Target, bacterial polyribonucleotide nucleotidyltransferase: MDFGACVEILPGTEGLLHISQIAEERIANVTDVLKEGDELAVKVIEVDKTGRIRLSRKEVLIAQKAAKS

Starting nanobody, numbered sequentially along its chain: QVQLVESGGGLVQAGGSLRLSCAASRSILGFLVMGWYRQAPGKQRELVADIFSSGRLPYADSVKGRFTIARDNAKNTAYLQMNSLKPEDTAVYYCNADSGDPYEPPLWGQGTQVTVSS

Predicted complex (target, then binder):
């Protein structure tokens, strides 16, 4: 998807990864950074009232940089 | 701004079929998931079916084999085909669309009433 990706976090369970949460920098296309079948480190940032799981790769990258400093 | 409008509800006898439509006022390509929820009087809103952009189609156990969700990106519309309807399917059915943006809440339609008589 050009606006984000659905990421399988458990068998049968997918979270939503919006394009704004893929990286710290702005990206033009999801497929420039991610391809189908990739394994990603993501953080669950919200499970909403409907059970939708919102994910962030951006927050993982920020935390990784902070841990190395 | 994007609006979702449900249609296709009504009164139908048990064993009948209805097809619900959810028309969006603009492109649905930006939604990672669209779905149908229902709420019967005095009950909490429950998932009926979702359609994820990945192709995954989770259904509530109570509707599996009877209901089919689909989306038509060219028409900016999601559909719920409801077959073998039962009185317990009586509820207001709501369309939902979600871009996955943590700062943007999911969009909800106004609801369409489905009543299944025995």
């Amino acid at each position: 998807m050009d606006f984000g990706a659905c990421v399988e976090i458990l068998p049968g369970t997918e979270g939503l990864l919006h394009i704004s949460q893929i990286a710290e920098e702005r990206i033009a296309n999801v497929t420039d950074v991610l391809k189908e079948g990739d394994e990603l480190a993501v953080k669950v940032i919200e499970v909403d009232k409907t059970g939708r799981i919102r994910l962030s790769r951006k927050e993982v990258l920020i935390a990784q940089k902070a841990a190395k400093s | 701004q994007v609006q979702l409008v449900e249609s296709g509800g009504g009164l139908v006898q048990a064993g009948g079929s209805l097809r619900l439509s959810c028309a969006a006022s603009r492109s649905i390509l930006g939604f990672l998931v669209m779905g149908w929820y229902r709420q019967a009087p005095g009950k909490q809103r429950e998932l009926v079916a979702d359609i994820f952009s990945s192709g995954r189609l989770p259904y509530a156990d109570s509707v599996k084999g009877r209901f089919t969700i689909a989306r038509d990106n060219a028409k900016n519309t999601a559909y719920l085909q409801m077959n073998s309807l039962k009185p317990e399917d009586t509820a207001v059915y709501y369309c939902n669309a979600d871009s996955g943006d943590p700062y943007e809440p999911p969009l909800w339609g106004q609801g369409t009433q489905v009543t299944v008589s025995s």

All structures here were computer models, and every effect on binding was predicted from them rather than measured.

## Design 1: Ser53 and Asp101

Replacements of binder serine 53 to asparagine and aspartate 101 to leucine were together expected to help. In CDR2, Asn53 traded packing on target Met1 for a light touch on Gly4 and Cys6. In CDR3, Leu101 lay against target His18 as the aspartate had, perhaps giving the ring a better nonpolar partner, and nearby Tyr103 gained contact with target Glu46. This design became the parent sequence.

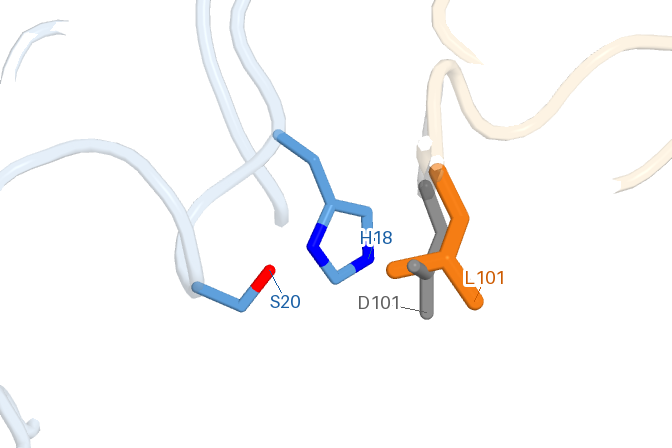
Aspartate 101 to leucine beside target His18 and Ser20, with the old side chain gray, the new one orange and target residues blue. Dashes in these pictures mark polar contacts in a single prediction; a bond that most other predictions lack is treated as absent in the text.

## Design 2: Leu101 and Tyr103

Changing leucine 101 to aspartate and tyrosine 103 to aspartate was expected to hurt. Asp101 still met target His18, but Asp103 lost the tyrosine's hydrogen bonds to target Ile45 and Glu46 and its packing on Glu46. Added negative charge near that glutamate may have contributed.

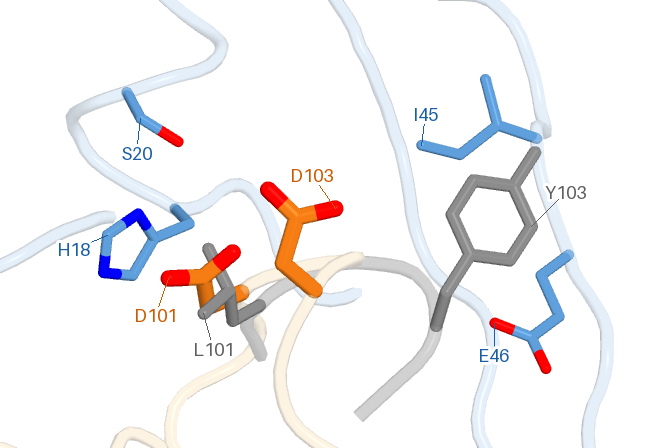
Leucine 101 to aspartate and tyrosine 103 to aspartate, with target His18, Ser20, Ile45 and Glu46.

## Design 3: Pro102 and Pro106

Two CDR3 replacements, proline 102 to glutamine and proline 106 to histidine, were expected to hurt. Gln102 stayed on target Gln21 and Ile45, while His106 added hydrogen bonds to target Asp48 and Arg54. These apparently did not repay the loss of binder Asp98's packing and Glu104's backbone hydrogen bond to target Arg54.

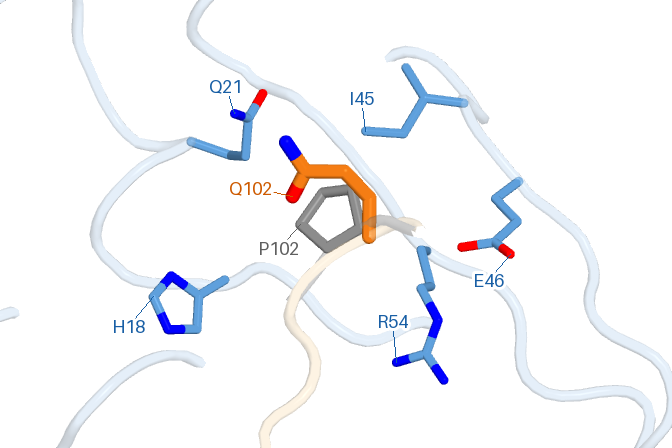
Proline 102 to glutamine near target Gln21, Ile45 and Arg54.

## Design 4: Gly30 and Val33

In CDR1, glycine 30 to phenylalanine with valine 33 to glutamate was expected to hurt badly. The nanobody could no longer be placed reliably. Gly30 had only grazed target Phe3, whereas Val33 had packed against target Leu16 and Arg52, so burying a charge there was a plausible cause.

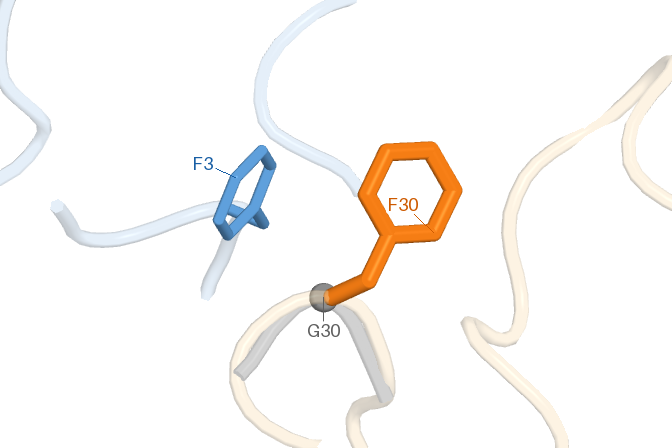
Glycine 30 to phenylalanine beside target Phe3, overlaid on the parent's pose.

## Design 5: Ser99 and Pro102

Serine 99 to threonine and proline 102 to aspartate were expected to hurt as a pair. Either residue at 99 scarcely reached target His18. Asp102 kept contact with target Ile45 but lost Gln21, suggesting that a short, charged side chain covered this patch poorly.

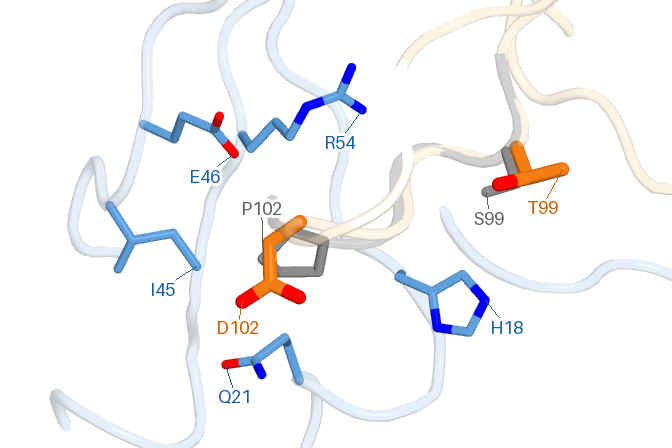
Proline 102 to aspartate and serine 99 to threonine, with target His18, Gln21 and Ile45.

## Design 6: Gly30 and Tyr103

Little change was expected from glycine 30 to tryptophan with tyrosine 103 to asparagine. Trp30 gained packing on target Phe3, while Asn103 nearly let go of target Glu46. Gain and loss may have cancelled, and the parent sequence was kept.

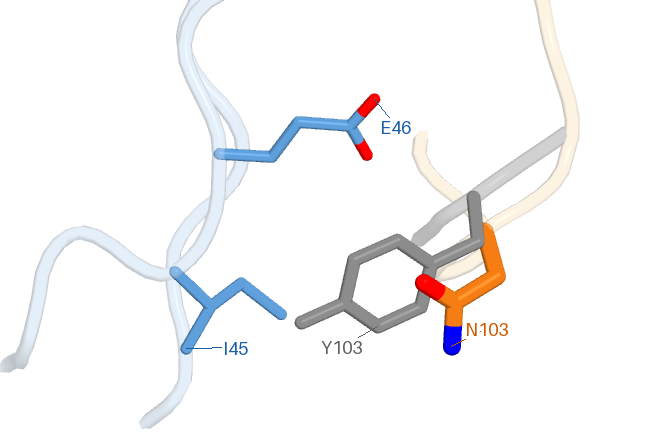
Tyrosine 103 to asparagine beside target Ile45 and Glu46.

## Design 7: Leu29 and Tyr103

Combining leucine 29 to isoleucine with tyrosine 103 to serine was expected to hurt. Ile29 sat more closely against target Phe3. Ser103 retained the backbone hydrogen bond to target Glu46 but lost the tyrosine's packing there and its bond to target Ile45, which may have outweighed the CDR1 gain.

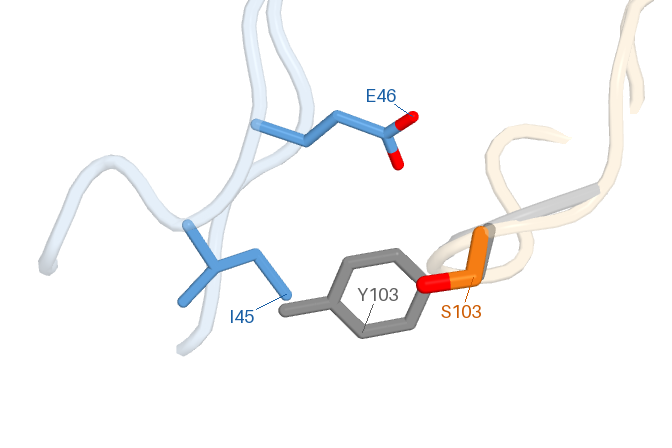
Tyrosine 103 to serine beside target Ile45 and Glu46.

## Design 8: Gly30 and Arg56

Glycine 30 to valine and arginine 56 to histidine were jointly expected to help. Val30 supplied a nonpolar side chain to pack on target Phe3. In CDR2, His56 gave up the salt bridge to target Glu14 but still rested on it, kept the hydrogen bond to target Gly12's backbone and added packing there. Either gain could have been responsible, and both replacements entered the parent sequence.

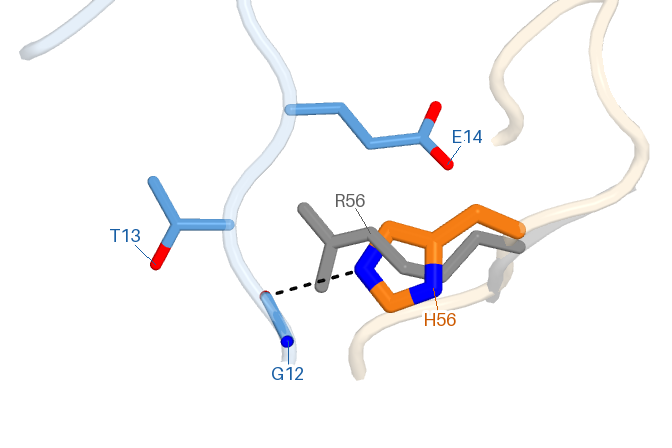
Arginine 56 to histidine beside target Gly12, Thr13 and Glu14.

## Design 9: Phe52 and Asp98

Changing binder phenylalanine 52 to asparagine and aspartate 98 to glutamine was expected to hurt severely. No dependable complex emerged. The pair removed both an aromatic ring covering target Cys6, Glu14 and Leu16 and the charge paired with target Arg52 and Arg54, so the blame could not be divided.

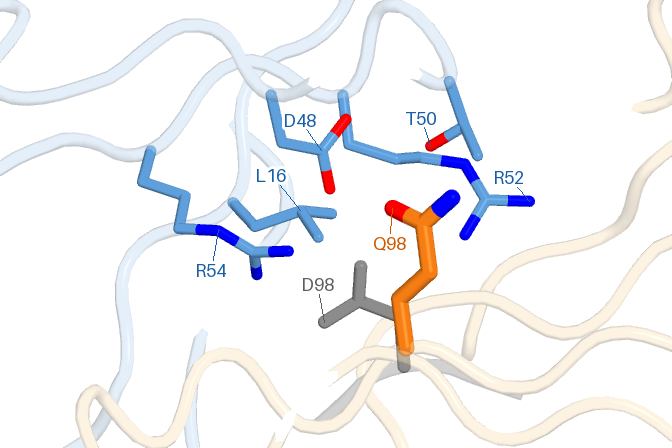
Aspartate 98 to glutamine, overlaid on the parent's pose, near target Leu16, Asp48, Arg52 and Arg54.

## Design 10: Phe52 and Tyr103

Phenylalanine 52 to tyrosine with tyrosine 103 to histidine was expected to make little difference. Binder Tyr52 covered the same target Cys6, Glu14 and Leu16, while His103 lost packing on target Glu46 but kept the backbone hydrogen bond. Related rings seemed tolerable, though neither was carried forward.

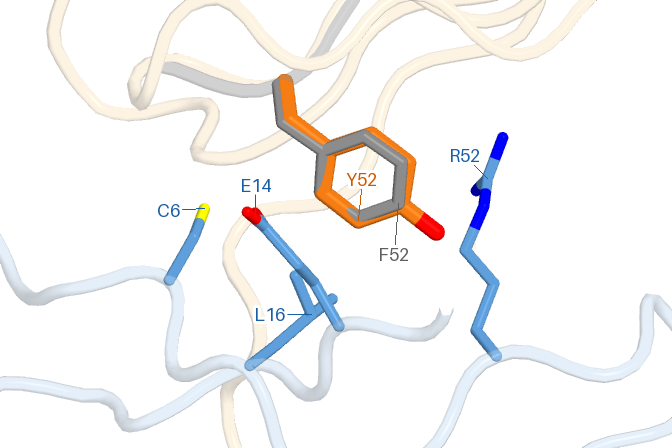
Phenylalanine 52 to tyrosine beside target Cys6, Glu14 and Leu16.

## Design 11: Leu32 and Asp98

Together, leucine 32 to methionine and aspartate 98 to asparagine were expected to hurt greatly. Met32 extended the leucine's contacts to target Ala5 and Leu17. Asn98 hydrogen-bonded to target Asp48 and Arg54 but lacked the salt bridges to target Arg52 and Arg54, and binder Phe52 and His56 also lost contacts. The missing charge or crowding by methionine could have been responsible.

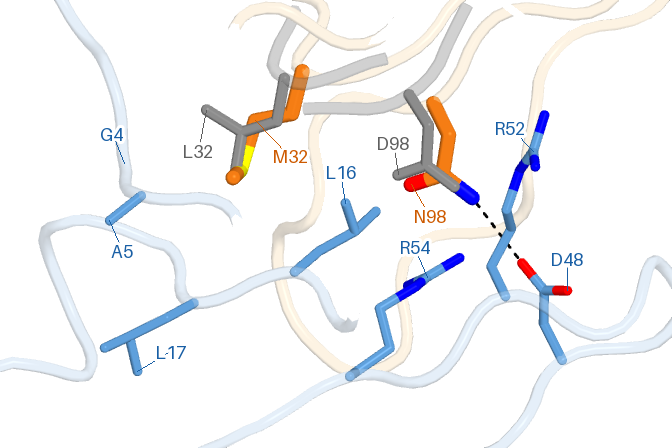
Leucine 32 to methionine and aspartate 98 to asparagine, with target Gly4, Leu16, Asp48, Arg52 and Arg54.

## Design 12: Leu29 and Pro105

Leucine 29 to serine alongside proline 105 to threonine was expected to hurt. The small, polar Ser29 lost the leucine's packing on target Phe3. Pro105 had only brushed target Arg54 and Thr105 made no lasting contact, so any cost there probably involved loop shape.

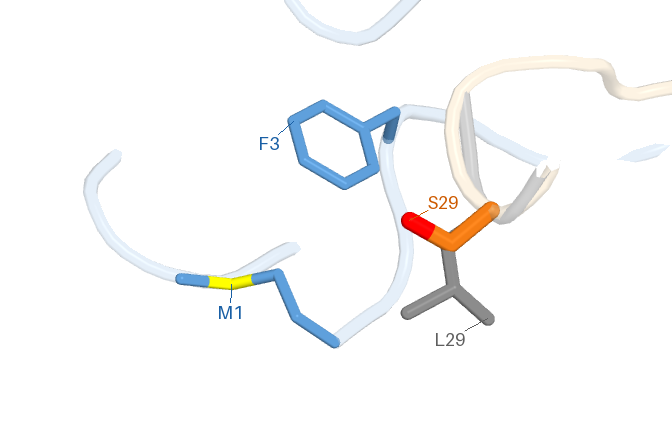
Leucine 29 to serine near target Met1 and Phe3.

## Design 13: Val30 and Gly100

The replacements valine 30 to tyrosine and glycine 100 to phenylalanine were expected to hurt badly. The binding arrangement became uncertain. Since position 30 had accommodated tryptophan against target Phe3, the likelier problem was bulk at 100, where glycine had skimmed target Leu16, His18 and Arg54.

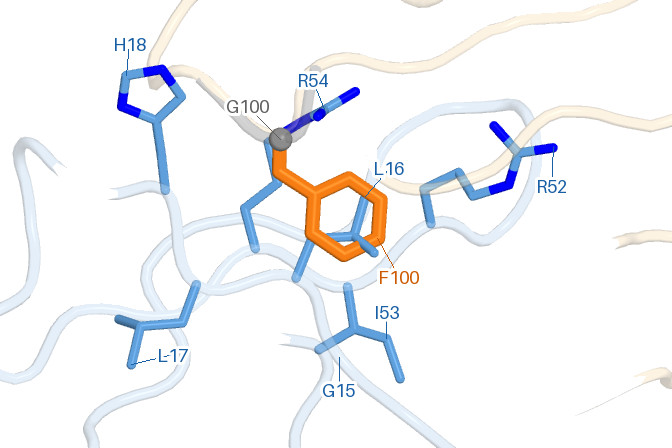
Glycine 100 to phenylalanine, overlaid on the parent's pose, among target Leu16, His18 and Arg54.

## Design 14: Leu32 and Tyr103

Changing leucine 32 to asparagine and tyrosine 103 to leucine was expected to hurt severely. The model gave no trustworthy placement. Other designs had lost Tyr103's packing on target Glu46 at less cost, pointing toward the polar amide placed where Leu32 had covered target Gly4 and Leu16.

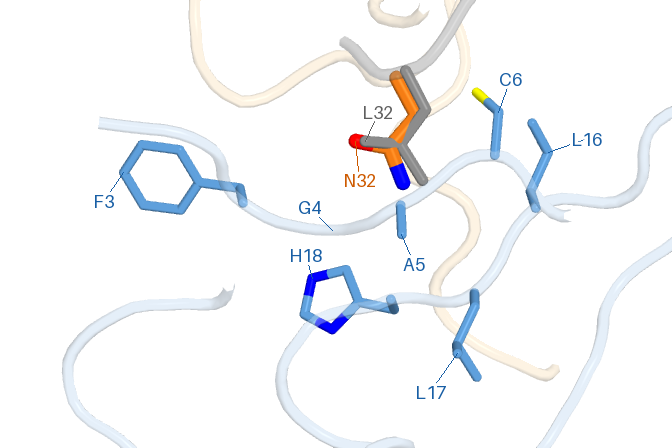
Leucine 32 to asparagine near target Gly4, Ala5 and Leu16.

## Design 15: Pro102 and Pro106

Proline 102 to leucine with proline 106 to glycine was expected to help. Leu102 kept target Gln21 and Ile45 and also reached Arg54, while binder Tyr103 gained packing on Ile45. Gly106 had even less contact than the proline. Broader packing or a freer loop apparently outweighed losing binder Tyr37's hydrogen bond and Asp98's salt bridge to target Arg52. Both replacements joined the parent sequence.

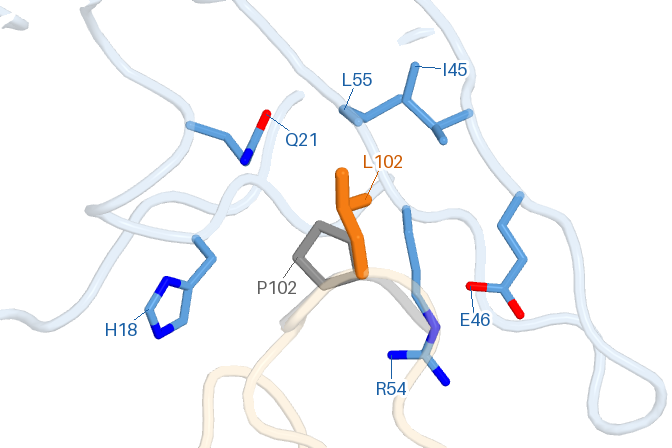
Proline 102 to leucine near target Gln21, Ile45 and Arg54.

## Design 16: Ser54 and Glu104

Binder serine 54 to glycine and glutamate 104 to arginine were expected to hurt in combination. Gly54 lacked the hydroxyl that had bonded to target Glu14. Arg104 preserved the backbone hydrogen bond to target Arg54, although a positive charge may have been unwelcome near that arginine.

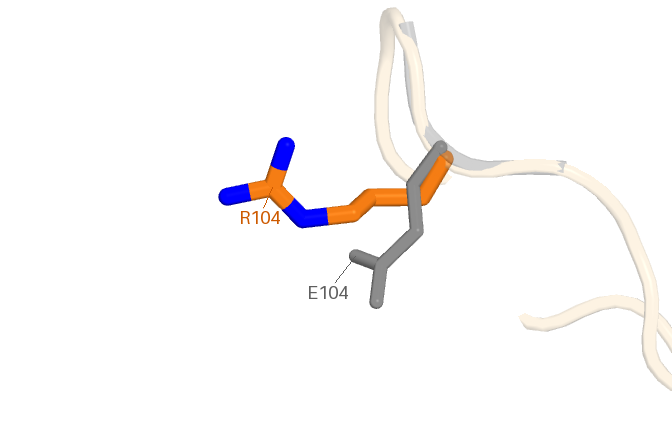
Glutamate 104 to arginine, with no target residue close enough to be drawn.

## Design 17: Leu32 and Leu101

Pairing leucine 32 to isoleucine with leucine 101 to methionine was expected to hurt. Ile32 added contacts with target Ala5, Cys6 and Leu17, and Met101 stayed on target His18. Binder Ser54 lost its hydrogen bond to target Glu14, but otherwise the contacts did not explain the result.

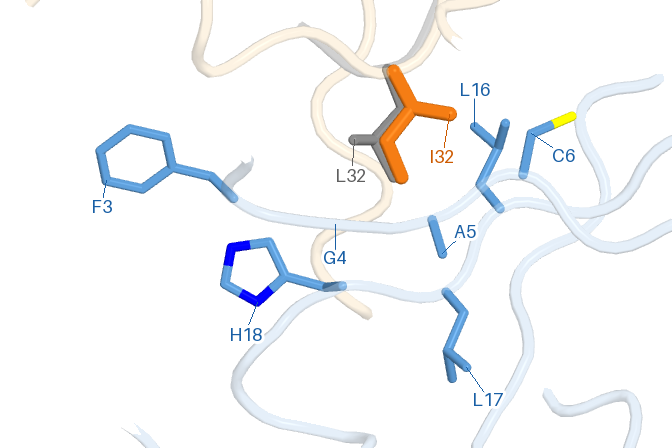
Leucine 32 to isoleucine near target Gly4, Ala5, Cys6, Leu16 and Leu17.

## Design 18: Phe52 and Gly100

Binder phenylalanine 52 to arginine with glycine 100 to isoleucine was expected to hurt greatly. No convincing bound structure was obtained. Either change was a plausible cause: one put charge where the ring had covered target Cys6 and Leu16, and the other again added bulk at 100.

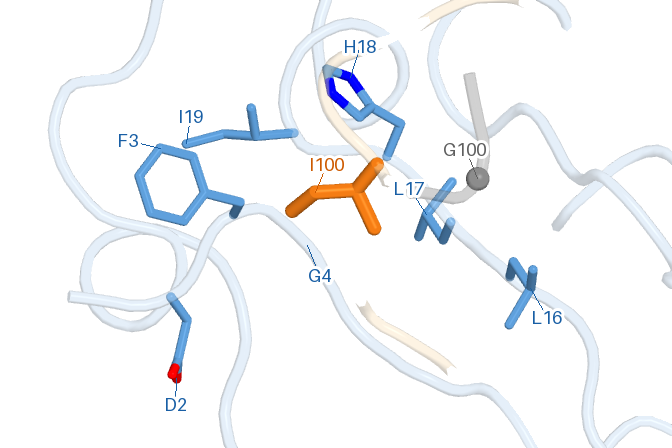
Glycine 100 to isoleucine, overlaid on the parent's pose, near target Phe3, Leu16 and His18.

## Design 19: Val30 and Leu101

Valine 30 to serine and leucine 101 to aspartate were together expected to hurt. They still touched target Phe3 and His18, respectively, but binder Leu29 lost its packing on Phe3 and Tyr103 lost its hold on target Ile45 and Glu46. The polar replacements may have unsettled their neighbours.

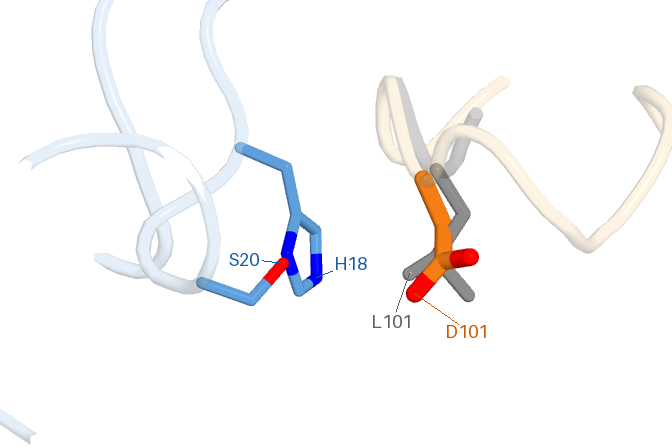
Leucine 101 to aspartate beside target His18 and Ser20.

## The final design

Design 15 was the best overall and was predicted to be far better than the start. It carried Val30, Asn53, His56, Leu101, Leu102 and Gly106.

Final sequence: QVQLVESGGGLVQAGGSLRLSCAASRSILVFLVMGWYRQAPGKQRELVADIFNSGHLPYADSVKGRFTIARDNAKNTAYLQMNSLKPEDTAVYYCNADSGLLYEPGLWGQGTQVTVSS

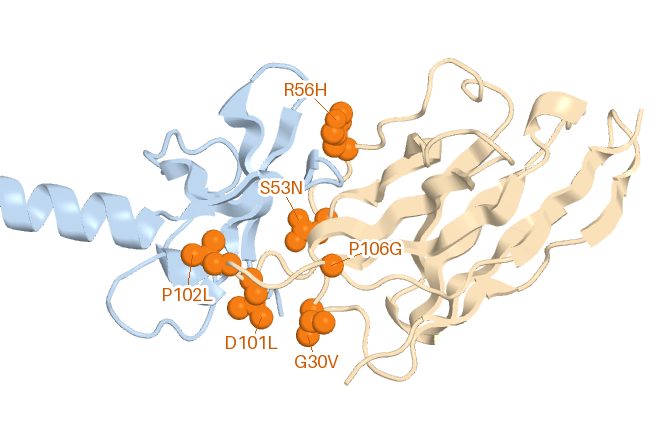
The final complex, with the target pale blue, the binder pale orange and side chains that differ from the start as orange spheres.

## What this target wanted

Because replacements came in pairs, preferences at single positions remained inferences. The predictions favored nonpolar cover from the binder: Leu29 and Val30 on target Phe3, and Leu32, Val33 and an aromatic ring at 52 around target Leu16. In CDR3, they favored leucine at 101 on target His18, leucine at 102 across target Gln21, Ile45 and Arg54, and a ring at 103 beside target Ile45 and Glu46.

The favored polar contacts joined binder Asp50 and Asn96 to target Arg52, binder Asp98 and the Glu104 backbone to target Arg54, and binder Ser54 and His56 to target Glu14 and Gly12. Binder framework Tyr37 and Trp108 rested on target Thr50; like Asp50 and Asn96, they were never varied.

The predictions went most strongly against designs with bulk at binder position 100, no charge at 98, glutamate at 33, asparagine at 32 or no aromatic ring at 52. They also disfavored those with aspartate at 101 to 103, or with even a close substitute for Leu32, where extra contacts did not mean better predicted binding.